# Shaping a nanobody against immunity protein Imm1

Target, Imm1: MSYDLAVWEGDHPVDDKDARRTFRVLCDRYVNTEVEHPPTERIAAYVAALLERWCDLTEDVDETSPWSTGPLIGEASGPFVYFPMQWSRAEEASAYAATLADSMGLVCFDPQQNRLRP

Starting nanobody: QWQLVESGGGLVQAGGSLRLSCTASGFTISDYINAWYRQTAGNEREWVAFIKRSGSPTYAKSVKGRFTISRDNAKNTVYLQMNSLKPEDTAVYYCATFGLTSSGRFEFHWGQGTPVTVSS

Folding the sequences together gives this model.
Amino acid sequence: MSYDLAVWEGDHPVDDKDARRTFRVLCDRYVNTEVEHPPTERIAAYVAALLERWCDLTEDVDETSPWSTGPLIGEASGPFVYFPMQWSRAEEASAYAATLADSMGLVCFDPQQNRLRP
Amino acid sequence: QWQLVESGGGLVQAGGSLRLSCTASGFTISDYINAWYRQTAGNEREWVAFIKRSGSPTYAKSVKGRFTISRDNAKNTVYLQMNSLKPEDTAVYYCATFGLTSSGRFEFHWGQGTPVTVSS
Repeated sequence: MSYDLAVWEGDHPVDDKDARRTFRVLCDRYVNTEVEHPPTERIAAYVAALLERWCDLTEDVDETSPWSTGPLIGEASGPFVYFPMQWSRAEEASAYAATLADSMGLVCFDPQQNRLRP
Repeated sequence: QWQLVESGGGLVQAGGSLRLSCTASGFTISDYINAWYRQTAGNEREWVAFIKRSGSPTYAKSVKGRFTISRDNAKNTVYLQMNSLKPEDTAVYYCATFGLTSSGRFEFHWGQGTPVTVSS
């Protein structure tokens, strides 16, 4: 079982309902597709910054990373990244990821809680 | 004053190589994530590679195996070694430096760009 977050570039949704609608659209456009979309400059930077705090799973010899997939950049598509964390590590990791997204002017949505973060 | 200056661009034939340089002044480049981006006419800027403070590099799928990002901390300089160049690599290449500051702000700094043309 994994804890997932979605982070994207775009106008800030007006509420959690709008965010959920946008999340579904972005999943259809960028995840449920055969077309490859390289990550945007800002989404690539966001992923790099996440990997500064905890290394990529592909480099995680001491099993200290909360990410449950690697390489993490592979989860990024265009203006959108949708990535899993180990459930047991998710409280700290998701809080950091959400705060970082906010500091970069990105939208962060939590599909488990069905709400915007932070 | 923070500055990033790119150099090393030019005209090269397909299959050739170029090395781009990005020299920082006013700050220590190794305190931040360093990256290369590129932009073709009429398109948005796309990510090429980044190198973490630890020195660990990551590459875009389109360049992996052909391009190498590296850093020389003594020279305060980041490099992009571009081998096996293709016409689709033709772009203006930008150096970027970014990261979260101690004050909690996320900062981006960009160079002015260096053009690369790969002829067939």

The site centres on a target helix, where the small side chains of A44, A45, A48 and A49 lie between acidic E41 and E52. Target L100 and M104 sit on another helix, and E36 and E59 in loops.

All structures and outcomes here are predictions, with no binding measurements behind them. Each design is compared with the parent, the best so far, and its replacements are kept only if it becomes the new parent. Residues belong to the binder unless marked as the target's, and numbering is sequential rather than by antibody convention.

## 1. F50L, F106Q

F50 in CDR2 touches target A48, and F106 in CDR3 touches target A49, L100 and M104. Do F50L and F106Q undermine the parent's fit?

Result: Yes, severely, with no reliable binding mode predicted. Losing either ring may cost hydrophobic packing.

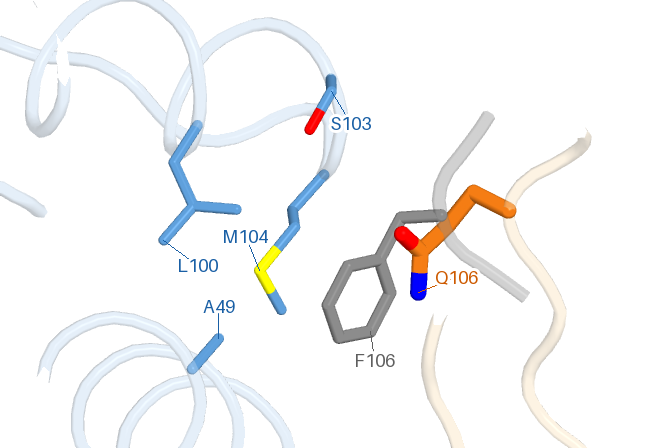
F106Q on the parent's pose, with the old side chain gray, the new one orange, and target A49, L100, S103 and M104 blue. Here and below, any dashes link polar atoms that lie close in one sampled model; some don't hold up in repeat predictions, and the text doesn't count them.

## 2. F50I, F108L

F50 rests on target A48, and F108 in CDR3 on target R42 and A45. How do F50I and F108L affect the binder?

Result: It probably underperforms the parent by far, and its placement is uncertain. Isoleucine may cover the target alanine less well than a flat ring.

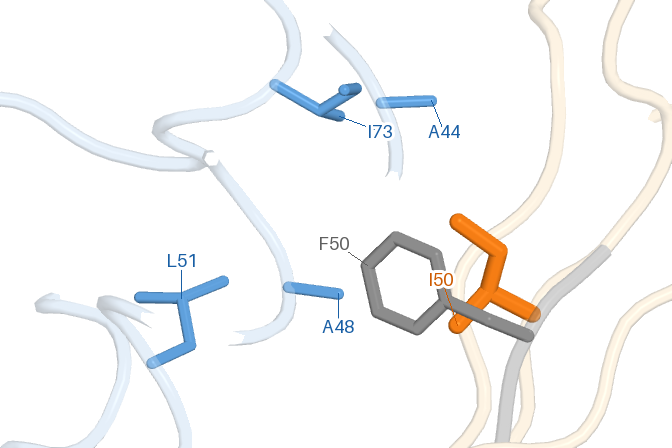
F50I beside target A44, A48, L51 and I73.

## 3. I33M, F106Y

I33 in CDR1 meets target A48, A49 and E52, while F106 meets target A49, L100 and M104. After I33M and F106Y, does the binder attach better?

Result: No, predicted attachment is far worse, with no clear pose. Burying tyrosine's hydroxyl could be costly.

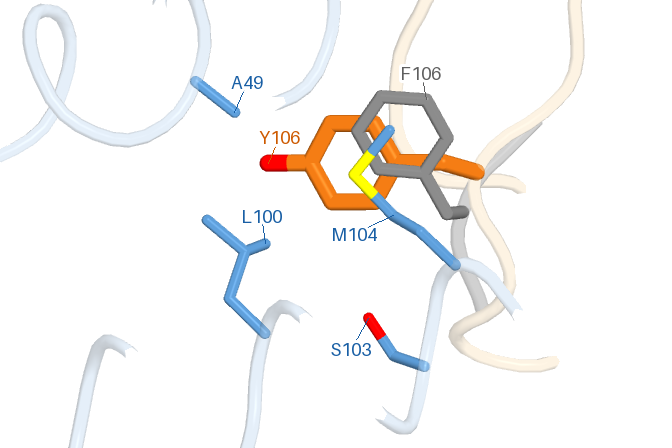
F106Y beside target A49, L100 and M104.

## 4. S56D, L100W, F106E

S56 in CDR2 hydrogen-bonds to target E59, L100 in CDR3 grazes target Y96 and S103, and F106 covers the patch around target M104. Do S56D, L100W and F106E undermine this arrangement?

Result: Yes, the prediction is far poorer and the pose unresolved. Acids plausibly suit neither a neighbouring glutamate nor a hydrophobic patch.

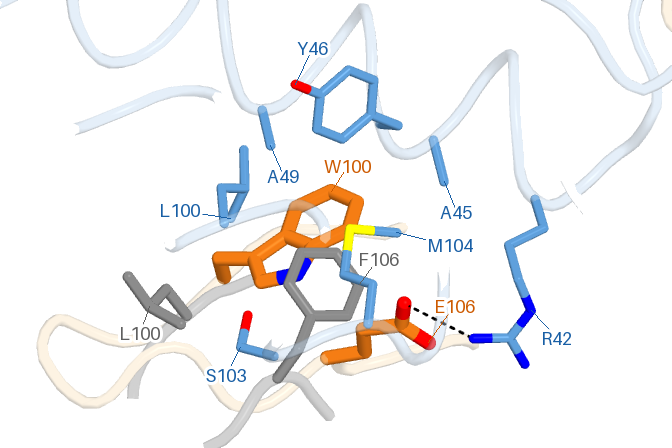
F106E and L100W near target A49, L100 and M104.

## 5. R53K, F98W

R53 in CDR2 forms a salt bridge and a backbone hydrogen bond with target E52, while F98 in CDR3 covers target A45 and A48. How do R53K and F98W fare?

Result: The design probably falls far below the parent, and its contacts are uncertain. Lysine keeps the charge, so tryptophan's bulk is one suspect.

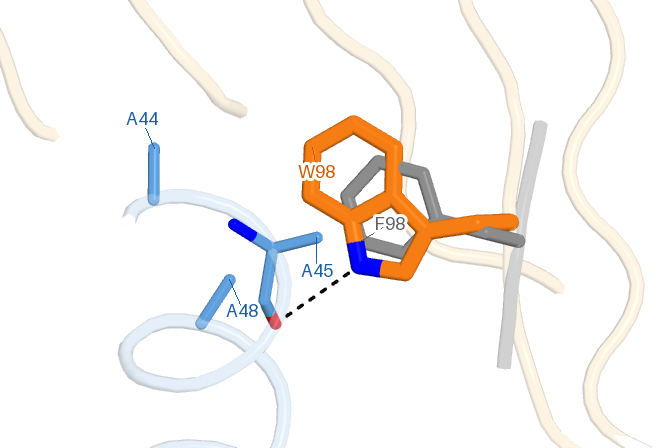
F98W beside target A44, A45 and A48.

## 6. T58N, F106L

T58 in CDR2 touches target I73, and F106 touches target A49, L100 and M104. Do T58N and F106L improve attachment?

Result: No, it is expected to be much worse, and no dependable pose emerges. Both replacements may reduce nonpolar contact.

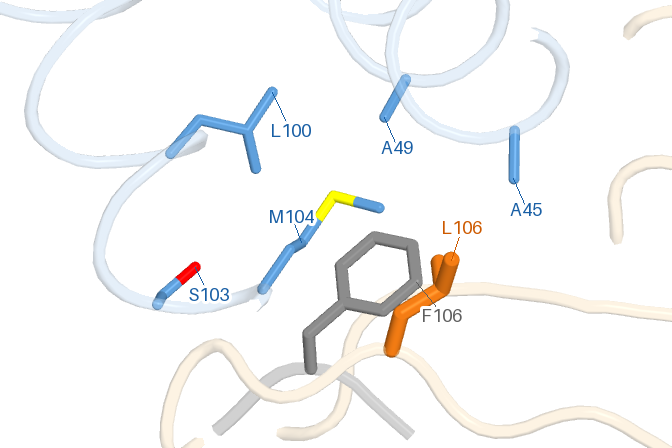
F106L near target A49, L100 and M104.

## 7. F50I, S56K, F98L

F50 and F98 share target A48, and S56 bonds to target E59. Do F50I, S56K and F98L undermine the parent?

Result: Yes, greatly, and the modelled binder finds no settled position. Any attraction between lysine and target E59 apparently cannot offset the other changes.

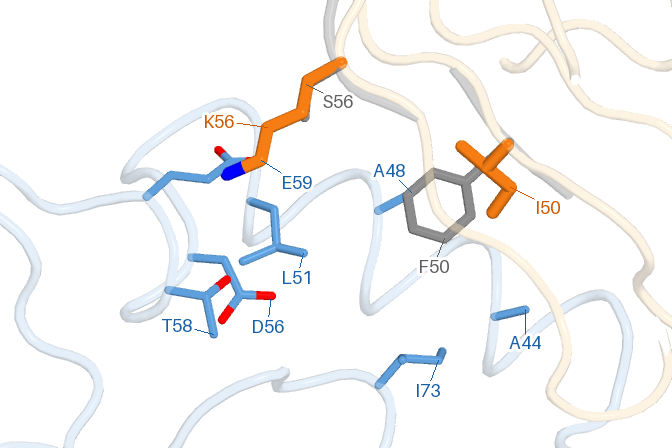
F50I and S56K on the parent's pose, near target A48, L51 and E59.

## 8. F50L, S56M

F50 lies against target A48, and S56 bonds to target E59. How does a design with F50L and S56M compare?

Result: It probably does far worse, and its pose is unclear. Losing the ring, serine's hydroxyl or both could explain this.

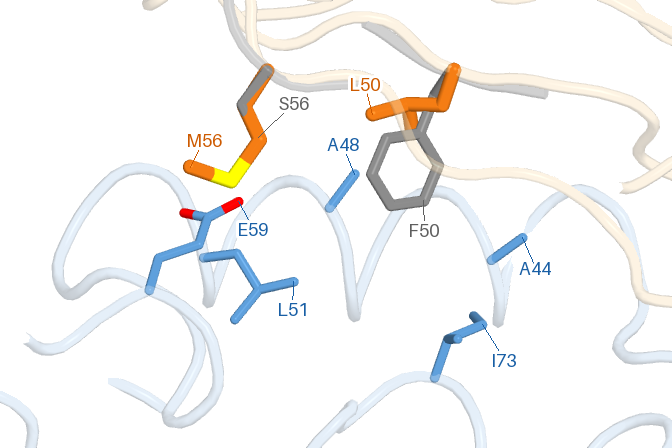
F50L and S56M on the parent's pose, near target A48, L51 and E59.

## 9. R53H, F106L, F108K

R53 pairs with target E52, F106 reaches target M104, and F108 touches target R42 and A45. Is attachment better after R53H, F106L and F108K?

Result: No, it is predicted to be far worse, with no trustworthy contacts. Lysine may repel target R42, compounding the loss of the F106 ring.

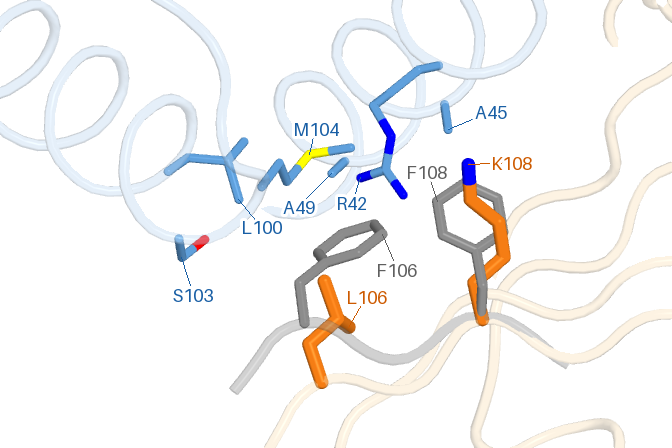
F106L and F108K on the parent's pose, near target R42, A45 and M104.

## 10. S56T, F98H, F108Y

S56 bonds to target E59, while F98 and F108 share target A45. Do S56T, F98H and F108Y undermine the fit?

Result: Yes, the computed loss is large and the pose uncertain. More polar rings may suit the target's alanine surface poorly.

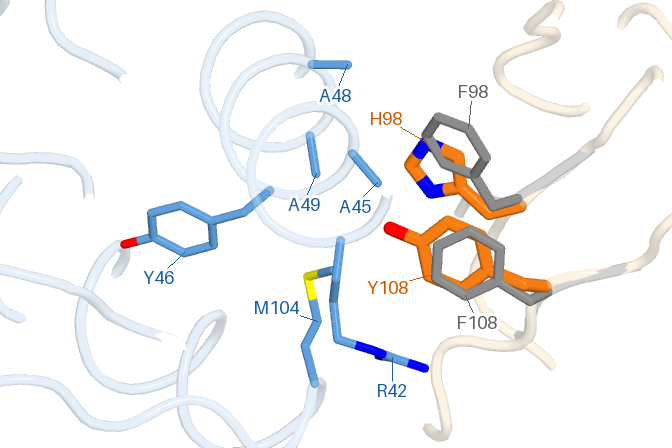
F108Y and F98H on the parent's pose, near target R42, A45 and A48.

## 11. F98L, F106Y, F108W

F98, F106 and F108 together cover target A45, A48 and A49. What is the effect of F98L, F106Y and F108W?

Result: The design probably trails the parent badly and cannot be placed reliably. Side-chain shape may matter here as well as hydrophobicity.

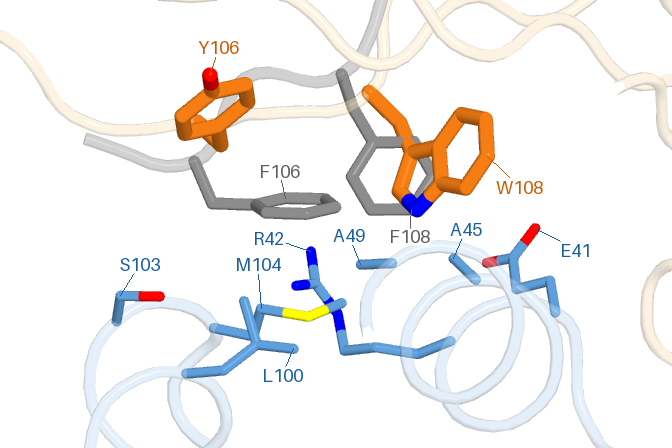
F106Y and F108W on the parent's pose, near target A45, A49 and M104.

## 12. Y32F, I33T

In CDR1, Y32 makes no lasting target contact, while I33 touches target A48, A49 and E52. Does the binder attach better with Y32F and I33T?

Result: Yes, it is predicted to attach better and becomes the parent. T33 hydrogen-bonds to target E52, F32 still has no steady contact, and framework R45 loses its salt bridge to target E41. The new bond is a likely contributor, though neither replacement is tested alone.

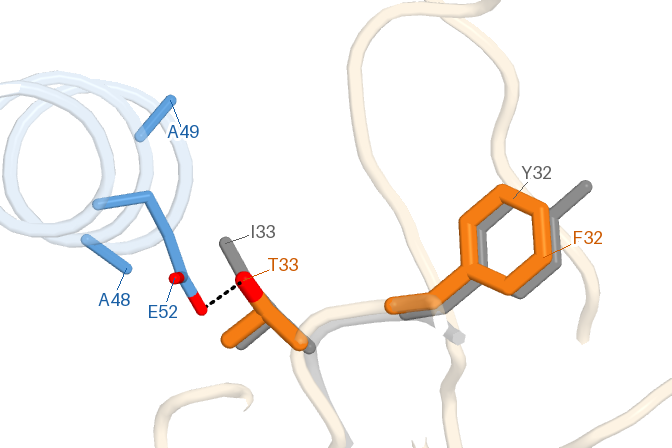
I33T and Y32F with target A48, A49 and E52.

## 13. F50Y, L100Q, F106Y

F50 touches target A48, while binder L100 and F106 now both touch target L100. Do F50Y, L100Q and F106Y undermine the new parent?

Result: Yes, the prediction drops steeply, leaving no clear pose. All three add polar groups where nonpolar contact seems preferred.

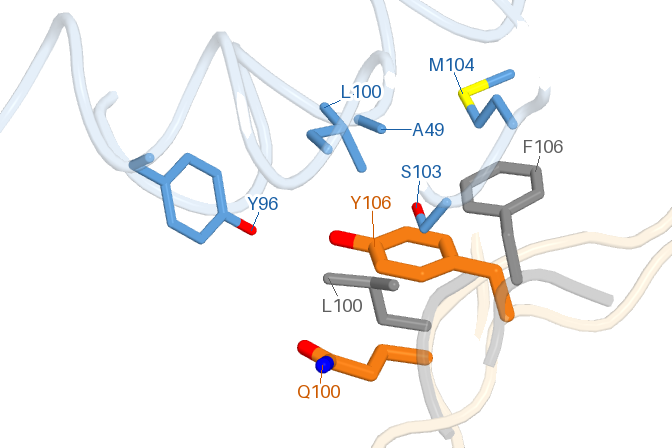
F106Y and L100Q on the parent's pose, near target Y96, L100 and M104.

## 14. R53G, L100W

R53 pairs with target E52, and binder L100 meets target L100. How do R53G and L100W affect the design?

Result: It probably underperforms by a wide margin, with its contacts unresolved. Glycine may loosen CDR2, or tryptophan may crowd the target.

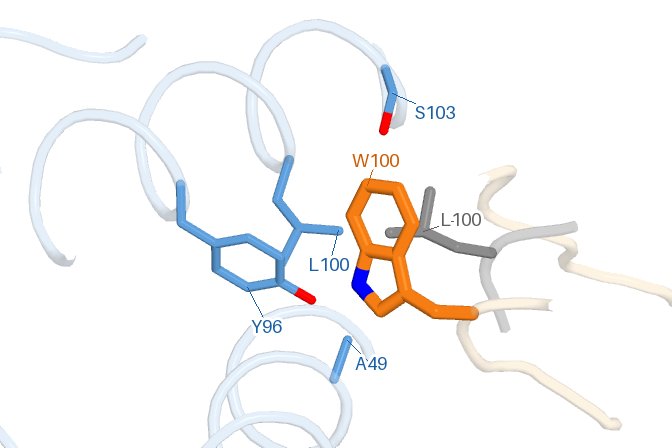
Binder L100W near target Y96, L100 and S103.

## 15. R53W, S56T

R53 and S56 bond to target E52 and E59, respectively. Is attachment better with R53W and S56T?

Result: No, it is expected to be far worse, and placement is doubtful. Added bulk may disturb these polar contacts.

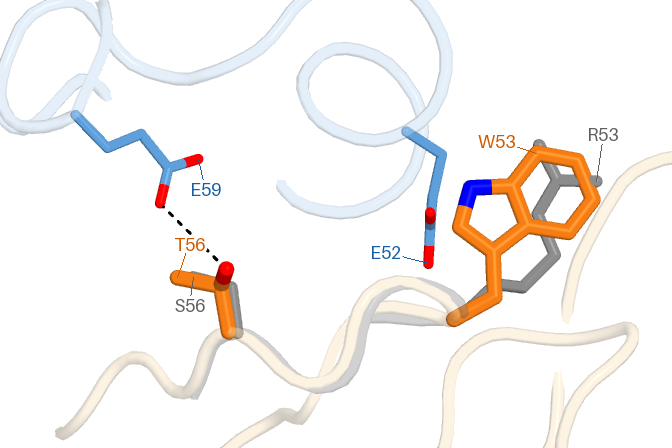
R53W and S56T beside target E52 and E59.

## 16. K52V, L100Q, F108L

K52 in CDR2 touches target L51 and E52, bonds to the former's backbone and forms a salt bridge with target E59. Binder L100 meets target L100, and F108 meets target A45. Do K52V, L100Q and F108L undermine the parent?

Result: Yes, the predicted loss is large. Q100 still touches target L100 and gains a hydrogen bond to target S103, but V52 touches only target E52 and L108 has no steady partner. F106 also loses target A49, L100 and S103, so thinner packing may be responsible.

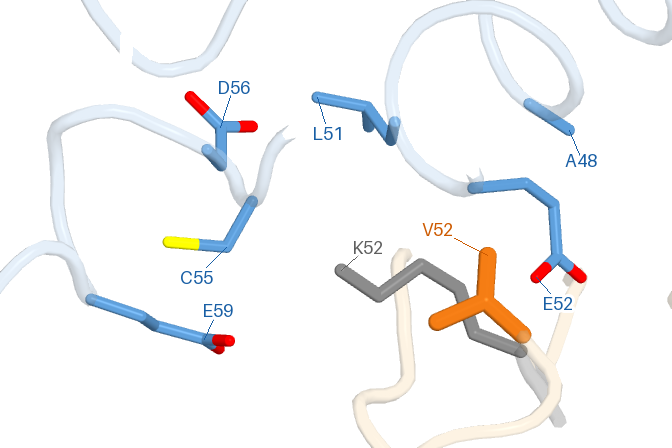
K52V near target A48, L51, E52 and E59.

## 17. K52L, R53T, F108M

K52 and R53 form salt bridges with target E59 and E52, respectively, and F108 touches target A45. How do K52L, R53T and F108M fare?

Result: The design probably outperforms the parent and takes its place. L52 lies against target A48, L51 and E52, while T53 hydrogen-bonds to target E52 through both backbone and side chain. M108 only grazes target A45, and F106 loses target A49 and L100. The new CDR2 contacts may outweigh both lost salt bridges, though no single replacement can be credited.

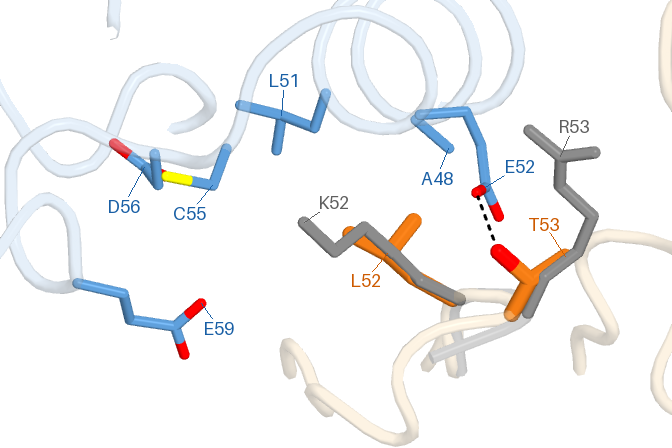
K52L and R53T near target A48, L51, E52 and E59.

## 18. T33R, F98L, L100Y

T33 bonds to target E52, F98 covers target A45 and A48, and binder L100 touches target Y96 and L100. Do T33R, F98L and L100Y improve attachment?

Result: No, modelled attachment is far worse, without a reliable pose. Arginine and tyrosine may be too large, and leucine may cover less of the helix.

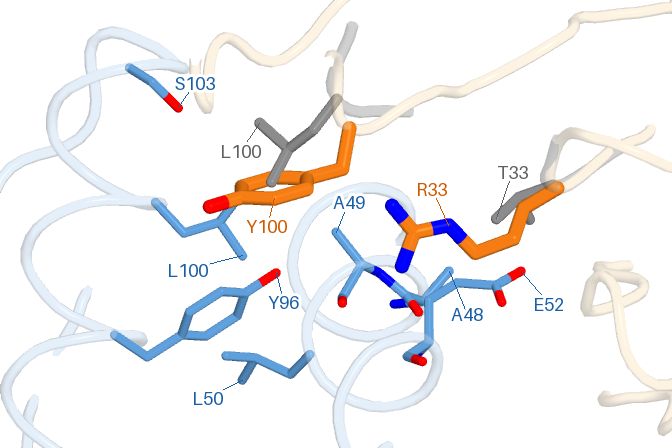
T33R and L100Y on the parent's pose, near target E52, Y96 and L100.

## 19. S56I, F106A

S56 bonds to target E59, and F106 touches target S103 and M104. Do S56I and F106A undermine the parent?

Result: Yes, the prediction is much poorer. I56 touches target E59 without a hydrogen bond, and A106 keeps only target M104. Either loss could contribute.

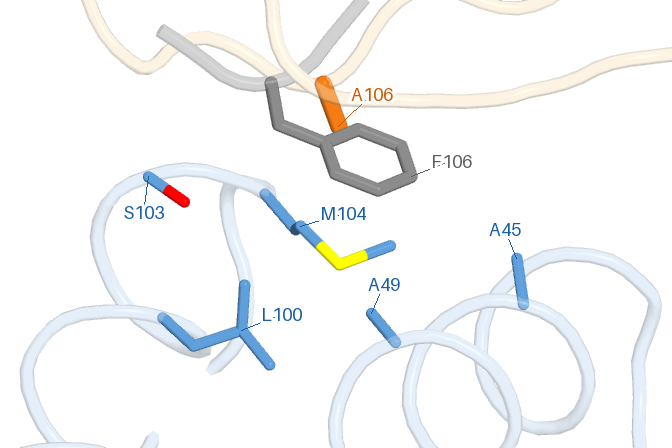
F106A near target L100, S103 and M104.

## What Imm1 wants from a binder

Design 17 is the best overall. It carries Y32F, I33T, K52L, R53T and F108M, and is predicted to be far better than the start, with a confidently modelled interface.

Final sequence: QWQLVESGGGLVQAGGSLRLSCTASGFTISDFTNAWYRQTAGNEREWVAFILTSGSPTYAKSVKGRFTISRDNAKNTVYLQMNSLKPEDTAVYYCATFGLTSSGRFEMHWGQGTPVTVSS

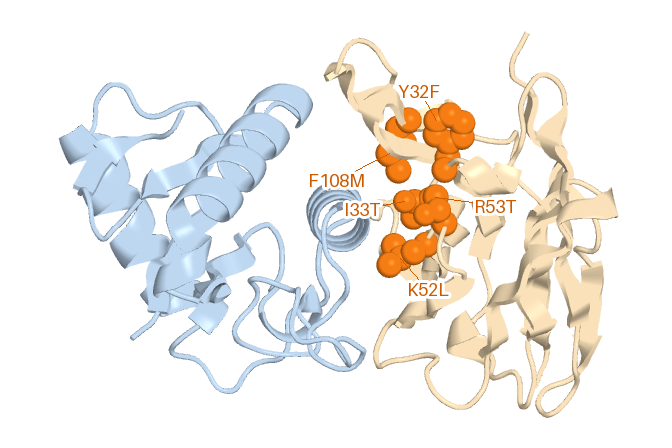
The final complex, with the target pale blue, the binder pale orange and the changed side chains as orange spheres.

The predictions favor hydrophobic cover for the target's helices: F50, L52 and F98 around target A48, binder L100 against target Y96 and L100, and F106 against target S103 and M104. Beside the acids they favor small hydroxyl side chains, with T33 and T53 bonding to target E52 and S56 to target E59. Positive charge at binder positions 52 and 53 appears dispensable, as does a ring at 108.

The framework contributes contacts that no replacement tests directly: Y37, R45 and W110 meet target E41, W47 meets target P39, A44 and I73, and K61 pairs with target E36.

The predictions argue against replacing binder F50, S56, F98, L100 or F106, even conservatively. Every design that does so fares far worse, although each carries more than one replacement, so the cost at any single position remains an inference.